Design review of a nanobody against a C-deglycosylation enzyme beta subunit

The surface this nanobody covers on the beta subunit of a bacterial C-deglycosylation enzyme consists mostly of beta strands, with loops and short helical stretches alongside. It offers a mixture of polar side chains, accessible backbone groups and hydrophobic patches. Every structure described here is computed, and every gain, loss or lack of change in binding is likewise an estimate, with no measurement behind it.

The target sequence is: MLPDQIIEPDTLRTDDGRVSVSIRIPWYRALPLSSVSQVGLDIDGHQVPNESIVWRTAHGERYALDELPPRHDKWWFVLDSAVLEGDLPPLAEADEHEVHVVIGLYIPYVPAADGAPLVLEQDRKTMKLEAAA

The starting nanobody, a VHH of 121 residues, is: QVQLVESGGGLVQPGGSLRLSCAASGFTSSFGLMTWVRQAPGKGPEWIATIGNNGGTIYADSTKGRFTISRDNAKNTLYLQMTSLKPEDTALYYCARQEIDFSEYKPLYYRGPGTQVTVSS

A model of the two together, with the target as the first chain:
Amino acid sequence: MLPDQIIEPDTLRTDDGRVSVSIRIPWYRALPLSSVSQVGLDIDGHQVPNESIVWRTAHGERYALDELPPRHDKWWFVLDSAVLEGDLPPLAEADEHEVHVVIGLYIPYVPAADGAPLVLEQDRKTMKLEAAA
Amino acid sequence: QVQLVESGGGLVQPGGSLRLSCAASGFTSSFGLMTWVRQAPGKGPEWIATIGNNGGTIYADSTKGRFTISRDNAKNTLYLQMTSLKPEDTALYYCARQEIDFSEYKPLYYRGPGTQVTVSS
């Protein structure tokens, strides 16, 4: 629905061997965290390992990706930023870095076409890596 | 070269069980969604179940409670455990993988040739 509007600009941070970036929901309304079926984060062509990724909600709650499926009781609102935080990958020697995010959403009330009732969206932005405040 | 190959289909009596396998090879990304789909003769494809890269599972209502999707990442293999099989489960079952190509910014869809499941007395 809203490709290229996931990654919030100027939010690529590093702290203590970790990297983070802020993301917005690529859907026109809030969804429960259990709707997040796929997450991918890639920096400078290097995949951040999925097992290292922590999802941080706008309220500071932290979940490993495999802890999201049971979270029917927590919601990702349209105006809320979530943060993906993971192991810092090898970085290009440059001031700016390419960030690529993939988000898969299970949306059971949308009629399925061929395949699952899933929306798979992506965004890619170039930005500076900044130290956390 | 990417490839998906299903196995484990066959003829089974109503009430029986089968375990389908989907061997995946040639994929270099862990971001793909793995899906089972079935198609009965003369009908359109019917989504059965999906497992996300976070391990979350989602099932179609028609098979919920009877079918279980799982995967073994070390063997790069997707499974569908089917129980309490009914004649209406007769179909060609195939696995599919959806992903986005990071280098070309394109959605990619792969499917296998399928394995036939026939539920009959």
């Amino acid at each position: 629905m809203l490709p290229d509007q996931i990654i919030e600009p100027d939010t690529l941070r590093t702290d203590d061997g970790r990297v983070s970036v802020s993301i917005r929901i690529p859907w026109y309304r809030a969804l429960p965290l259990s709707s997040v079926s796929q997450v991918g984060l890639d920096i400078d062509g290097h995949q951040v390992p999925n097992e290292s990724i922590v999802w941080r909600t706008a309220h500071g709650e932290r979940y490993a990706l495999d802890e999201l499926p049971p979270r029917h009781d927590k919601w990702w609102f349209v105006l809320d930023s979530a943060v993906l935080e993971g192991d810092l990958p090898p970085l290009a020697e440059a001031d700016e870095h390419e960030v690529h995010v993939v988000i898969g959403l299970y949306i059971p009330y949308v009629p399925a076409a061929d395949g699952a009732p899933l929306v798979l969206e992506q965004d890619r932005k170039t930005m500076k890596l900044e130290a956390a405040a | 070269q990417v490839q998906l190959v299903e196995s484990g289909g066959g003829l089974v009596q109503p009430g029986g069980s089968l375990r389908l396998s989907c061997a995946a090879s040639g994929f270099t990304s862990s971001f793909g969604l793995m899906t089972w789909v079935r198609q009965a003769p003369g009908k359109g494809p019917e989504w059965i179940a999906t497992i996300g890269n976070n391990g979350g599972t989602i099932y179609a209502d028609s098979t919920k409670g009877r079918f279980t999707i799982s995967r073994d990442n070390a063997k790069n293999t997707l499974y569908l455990q089917m129980t309490s099989l009914k004649p209406e489960d007769t179909a060609l079952y195939y696995c599919a993988r959806q992903e986005i190509d990071f280098s070309e910014y394109k959605p990619l869809y792969y499917r296998g040739p399928g394995t036939q499941v026939t539920v009959s007395s």

Numbering runs sequentially along each chain and follows no antibody scheme. In the starting model, the binder's CDR1 loop lies against target residues S37, Q38, G40 and Q47. CDR2 hydrogen-bonds to the target backbone between V36 and V39 and also reaches L65, P69, Y106 and L118. CDR3 covers target D42, H100, V102, L120, Q122 and R124, while the binder's framework residue W47 rests on the target loop from G115 to P117. Each mutant is compared with the baseline, meaning the best design so far, which at first is the starting nanobody.

The first mutant carries N53K in CDR2. The original asparagine pairs its backbone with that of target S37, lies against Q38 and hydrogen-bonds to the backbone of V39. With lysine, predicted binding is far weaker. The mutant has no reliably modelled position on the target, so its contacts are unknown. A long, charged side chain is probably a poor substitute for a short amide held so close to the target backbone.

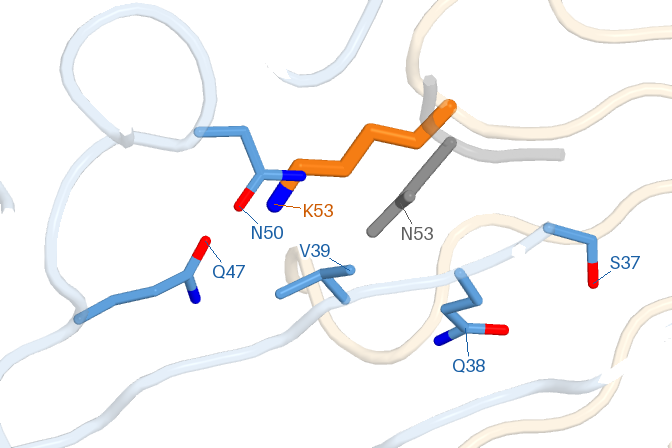
N53K is shown with the mutant laid onto the earlier design's pose, the old side chain in gray, the new one in orange, and target S37, Q38, V39, Q47 and N50 in blue. The close-ups each come from a single predicted structure, whose polar contacts are dashed; the description keeps to bonds found in a majority of the models.

N53Q keeps the amide at this contact with target S37, Q38 and V39 but lengthens the side chain by a methylene group. Predicted binding is weaker, and again the model settles on no trustworthy arrangement. This suggests that an amide alone is insufficient, and that its distance from the backbone matters too.

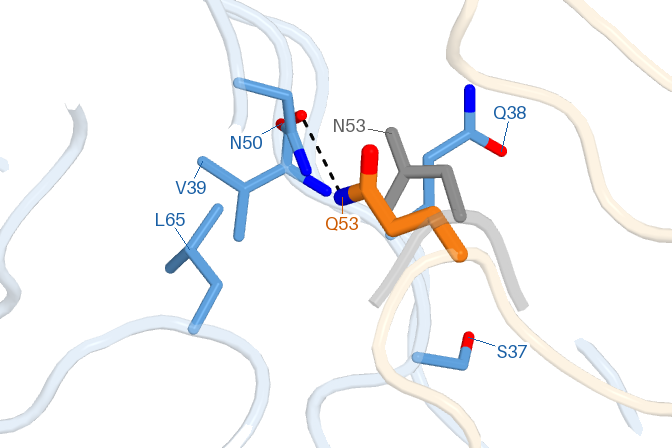
N53Q is shown beside target S37, Q38, V39, N50 and L65.

In CDR3, Y105D replaces a tyrosine that rests against target H100, Q122 and R124, hydrogen-bonding to R124 and, through its own backbone, to Q122. Predicted binding stays about the same, and the baseline is kept. The aspartate retains only the backbone bond to Q122, while binder T50 picks up a contact with target A116. The ring seems to contribute less than its contacts imply, although the gain elsewhere could offset some loss.

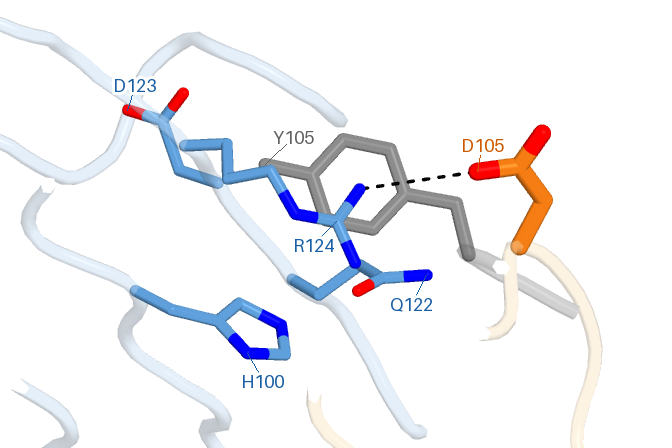
Y105D is shown with target H100, Q122, D123 and R124.

Nearby, P107F puts a phenylalanine in place of a CDR3 proline that has no consistent contact with the target. This mutant has stronger predicted binding and becomes the baseline. The new ring lies against target V102, L120, E121 and Q122. Elsewhere, the backbones of binder T28 and S30 gain hydrogen bonds to target Q47, binder Y105 gains one to target D4, and binder I100 loses touch with target L120. The likely benefit is that a broad nonpolar ring covers the valine and leucine on the target strands, though removing the proline may also let the loop settle differently.

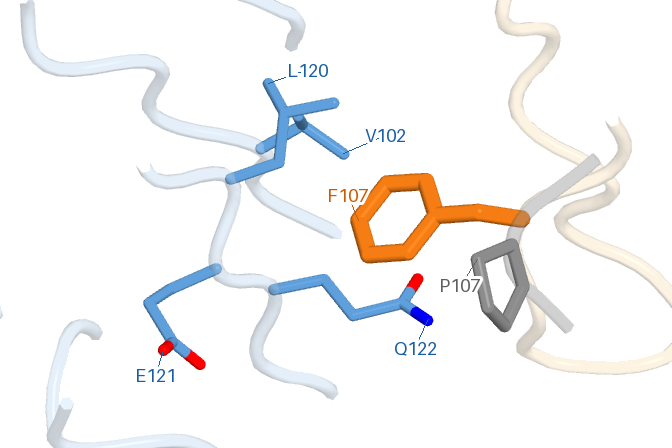
P107F is shown with target V102, L120, E121 and Q122.

Y105F removes the hydroxyl from the CDR3 tyrosine, which in this baseline touches target D4, Q122, D123 and R124 and hydrogen-bonds to D4 and Q122. The change leaves predicted binding essentially level and is not kept. Phenylalanine still lies along Q122, D123 and R124 and keeps its backbone bond to Q122, but the other hydrogen bonds at this position go, as does the one between binder T28 and target Q47. The hydroxyl appears dispensable, in keeping with the earlier tolerance of aspartate.

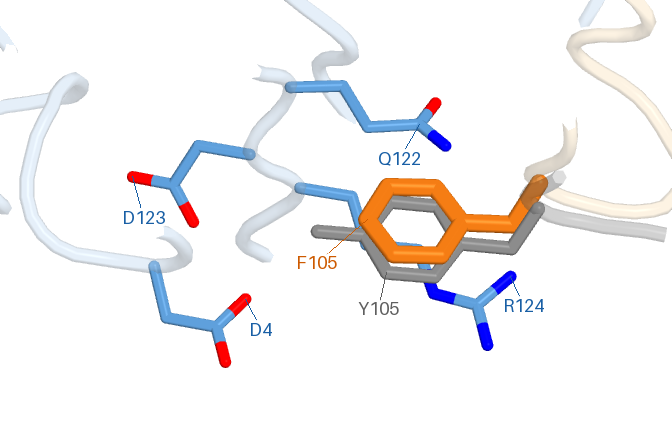
Y105F is shown beside target D4, Q122, D123 and R124.

In CDR1, T28Y enlarges a residue whose contact is a backbone hydrogen bond to target Q47. There is no appreciable shift in predicted binding, so threonine stays. The tyrosine only grazes target D42, G45 and Q47, and binder N53 loses a backbone bond to target Q38. Position 28 probably sits at the rim of the interface, where a ring finds little to bury itself against.

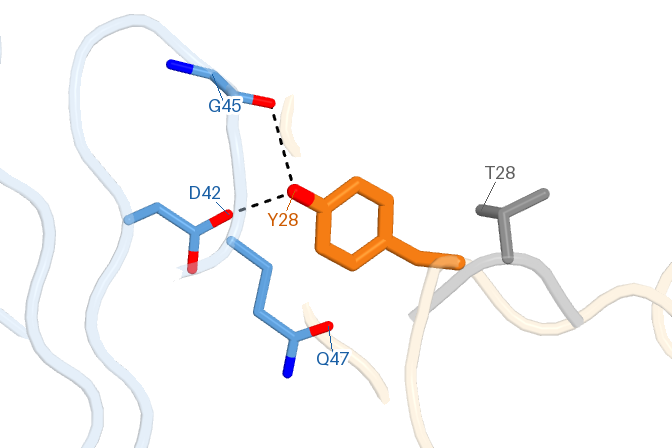
T28Y is shown with target D42, G45 and Q47.

F107L exchanges the ring covering target V102, L120, E121 and Q122 for a smaller, branched hydrophobic side chain. Predicted binding weakens, and phenylalanine is retained. Leucine reaches only L120. The binder also loses the contacts of its T28, Q98 and Y105 with target Q47, L120 and D4, respectively. Since both proline and leucine fall short of phenylalanine, the site seems to reward a side chain wide enough to span the patch.

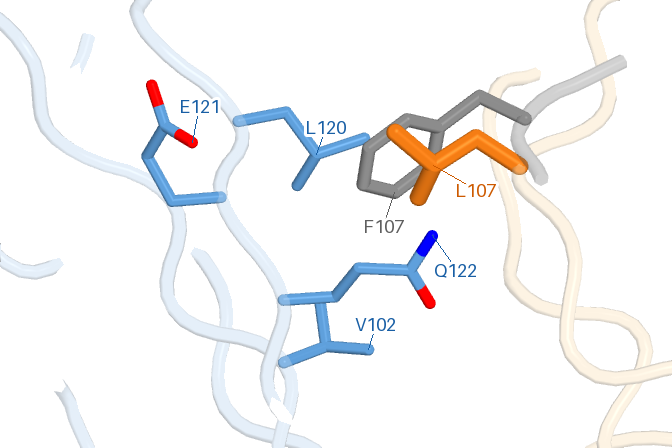
F107L is shown against target V102, L120, E121 and Q122.

The mutant G52F adds a ring in CDR2 where glycine makes only glancing contact with target S37 and Q38. The result is far weaker predicted binding, with no dependable model of the complex. There may be no room for so large a side chain, which could push the neighbouring binder N53 away from the target backbone. The loop may also rely on a conformation that glycine adopts more easily.

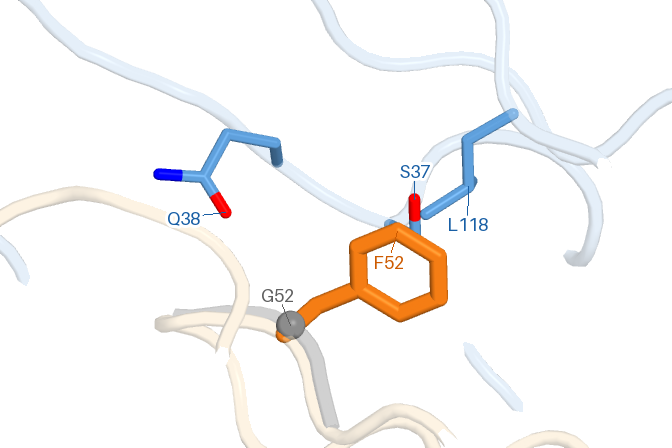
G52F is shown with the mutant laid onto the earlier design's pose, near target S37, Q38 and L118.

T28V swaps a hydroxyl for a methyl group on the CDR1 threonine whose backbone bonds to target Q47. Predicted binding is about unchanged, and the baseline stands. Valine makes no lasting contact with the target, and binder Y105 no longer rests on target D4. Together with the tyrosine mutant, this suggests that neither the side chain nor the backbone bond at position 28 carries much weight.

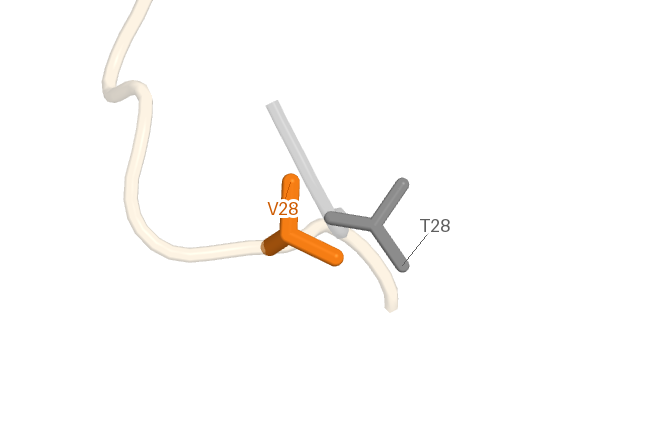
T28V is shown with the old binder laid onto the new pose and no target residue close enough to be drawn.

Back in CDR2, N54F replaces an asparagine that hydrogen-bonds to the backbone of target V36 and touches S37 and L65. Predicted binding comes out weaker. The ring spreads across target V36, S37, Q38, V39, L65, D66 and P69, but the bond to V36 is gone. So are the backbone bonds from binder T28 and S30 to target Q47 and from binder N53 to target Q38. The wider contact apparently fails to repay the lost hydrogen bonds, perhaps because the added bulk shifts the surrounding loops.

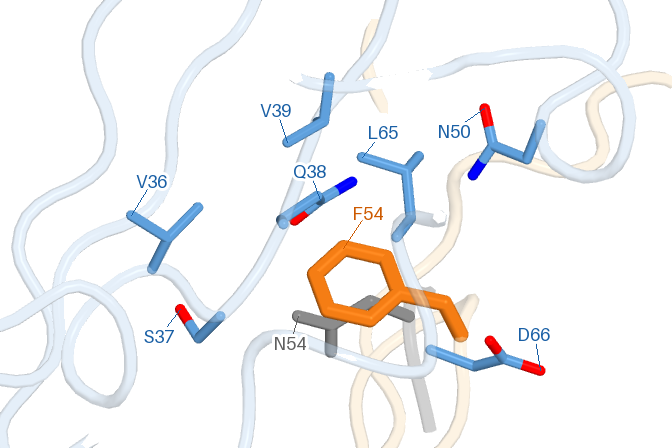
N54F is shown among target V36, S37, Q38, V39, N50, L65 and D66.

N53Y places an aromatic side chain one position earlier, where the baseline asparagine is hydrogen-bonded along target S37, Q38 and V39. This gives weaker predicted binding. The tyrosine abandons those bonds and leans on target N50 and L65, while binder T28 and S30 lose their backbone bonds to target Q47 and binder Y105 loses its bond to target D4. Lysine, glutamine and tyrosine differ in chemistry but are all longer than asparagine, which points to a need for a compact polar residue here.

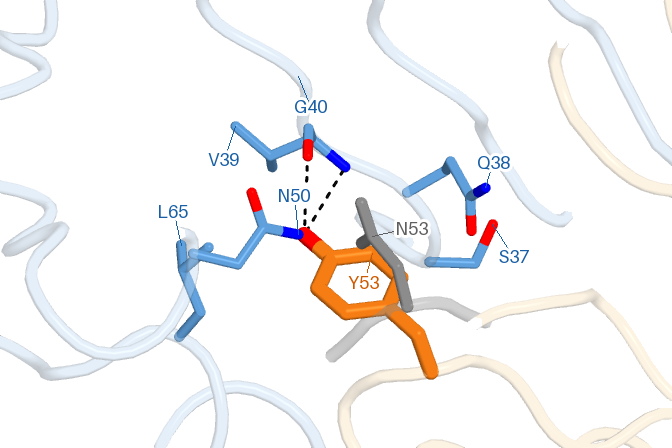
N53Y is shown with target S37, Q38, V39, G40, N50 and L65.

Further along CDR2, I58F changes an isoleucine that sits against target Y106 and L118. Predicted binding is stronger, and the change joins P107F in the baseline. Phenylalanine keeps the contact with Y106 and trades L118 for S37. A better fit between the aromatic rings is a plausible cause, but the contacts alone do not explain the gain. It comes despite the loss of the backbone bonds from binder T28 and N53 to target Q47 and Q38, and of binder Y105's packing against target D4.

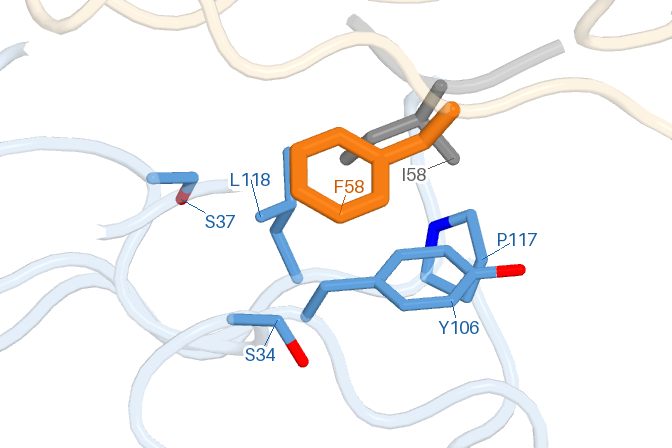
I58F is shown beside target S34, S37, Y106, P117 and L118.

F31N makes a CDR1 position polar, replacing a phenylalanine that lies over target G40, D42 and Q47 and bonds through its backbone to Q38. Predicted binding holds roughly steady, and the change is not carried forward. Asparagine preserves the backbone bond and forms hydrogen bonds to target Q47 and N50, while binder F102 gains contact with Q47. On this largely polar part of the target, hydrogen bonding can apparently stand in for ring packing.

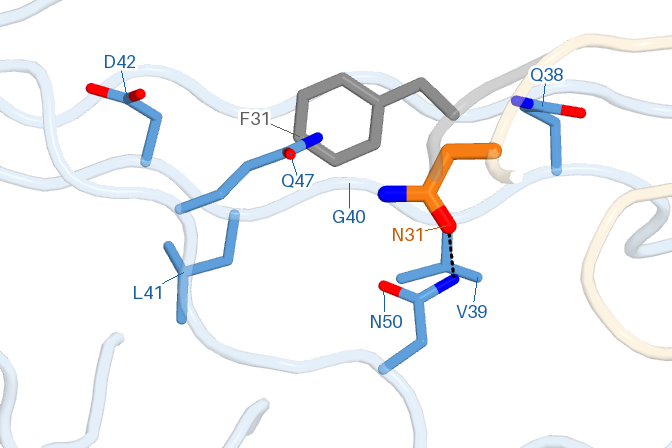
F31N is shown with target Q38, V39, G40, L41, D42, Q47 and N50.

F102N makes the same exchange in CDR3, where the ring rests on target G45 and H100. Here predicted binding is far weaker, and the mutant cannot be placed on the target with any certainty. The ring may anchor CDR3 against the histidine or support the loop's own shape. Its modest contacts do not by themselves account for so large a loss.

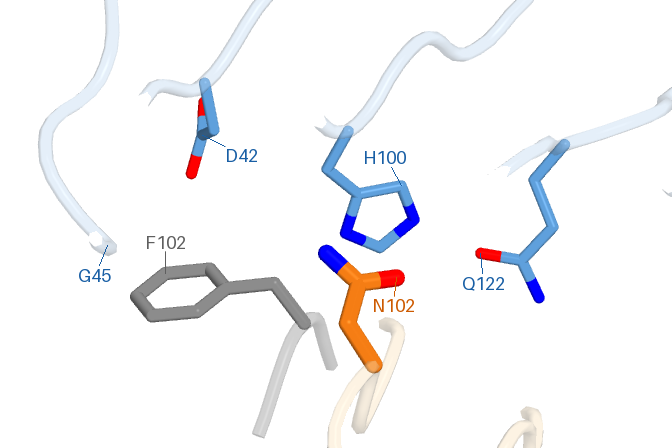
F102N is shown with the mutant laid onto the earlier design's pose, near target D42, G45, H100 and Q122.

N54T introduces a short, branched side chain with a hydroxyl where the CDR2 asparagine bonds to the backbone of target V36 and touches S37, L65 and P69. Predicted binding strengthens, making this mutant the baseline. Threonine keeps the same packing partners and bonds to the backbone of S37 instead. The backbones of binder T28 and S30 gain bonds to target Q47 and N50, respectively, and binder F31 reaches target V102, while binder N53 and Q98 stop resting on target Q38 and L120. Set beside the phenylalanine mutant, this suggests that the site suits a small residue able to bond to the target backbone, with threonine fitting more neatly than asparagine.

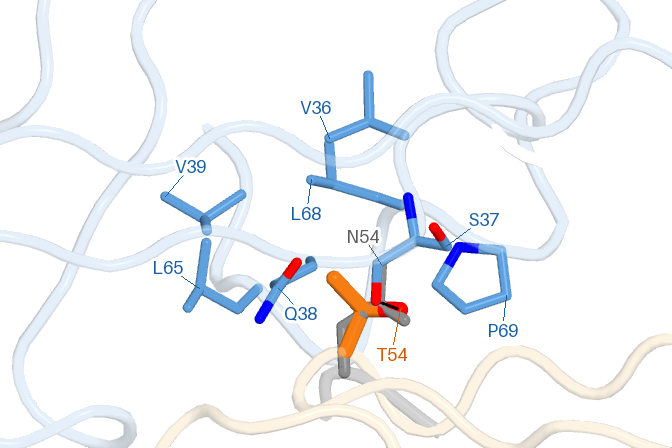
N54T is shown with target V36, S37, Q38, V39, L65, L68 and P69.

The best design of the series combines N54T, I58F and P107F. Its predicted binding is far stronger than that of the starting nanobody, and its interface is modelled with confidence.

Its sequence is: QVQLVESGGGLVQPGGSLRLSCAASGFTSSFGLMTWVRQAPGKGPEWIATIGNTGGTFYADSTKGRFTISRDNAKNTLYLQMTSLKPEDTALYYCARQEIDFSEYKFLYYRGPGTQVTVSS

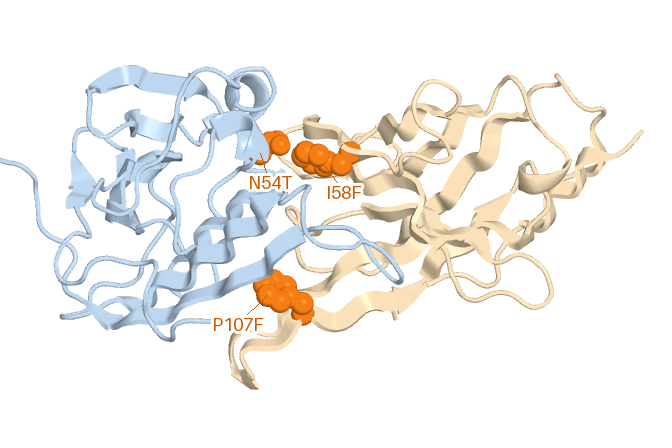
The whole final complex is shown with the target in pale blue, the binder in pale orange and the side chains that differ from the start as orange spheres.

Against this target, the predictions favor a binder with compact residues in CDR2 where it meets the target backbone from V36 to V39. That means glycine at binder position 52, asparagine at 53 and a small hydrogen-bonding residue at 54, where threonine is the best of those tried. They also favor phenylalanine at binder position 58 against target Y106, at 102 against target H100, and at 107 across target V102, L120 and Q122. Binder S30, L33, W47, T50 and Q98 also contact the target in the final model, but their importance is untested.

Binder positions 28, 31 and 105 look more permissive, since the replacements tried there neither help nor harm predicted binding appreciably. The changes to avoid, by these predictions, are a bulky ring at 52 or 54, a longer side chain at 53, a small polar residue at 102 and a smaller side chain in place of the ring at 107.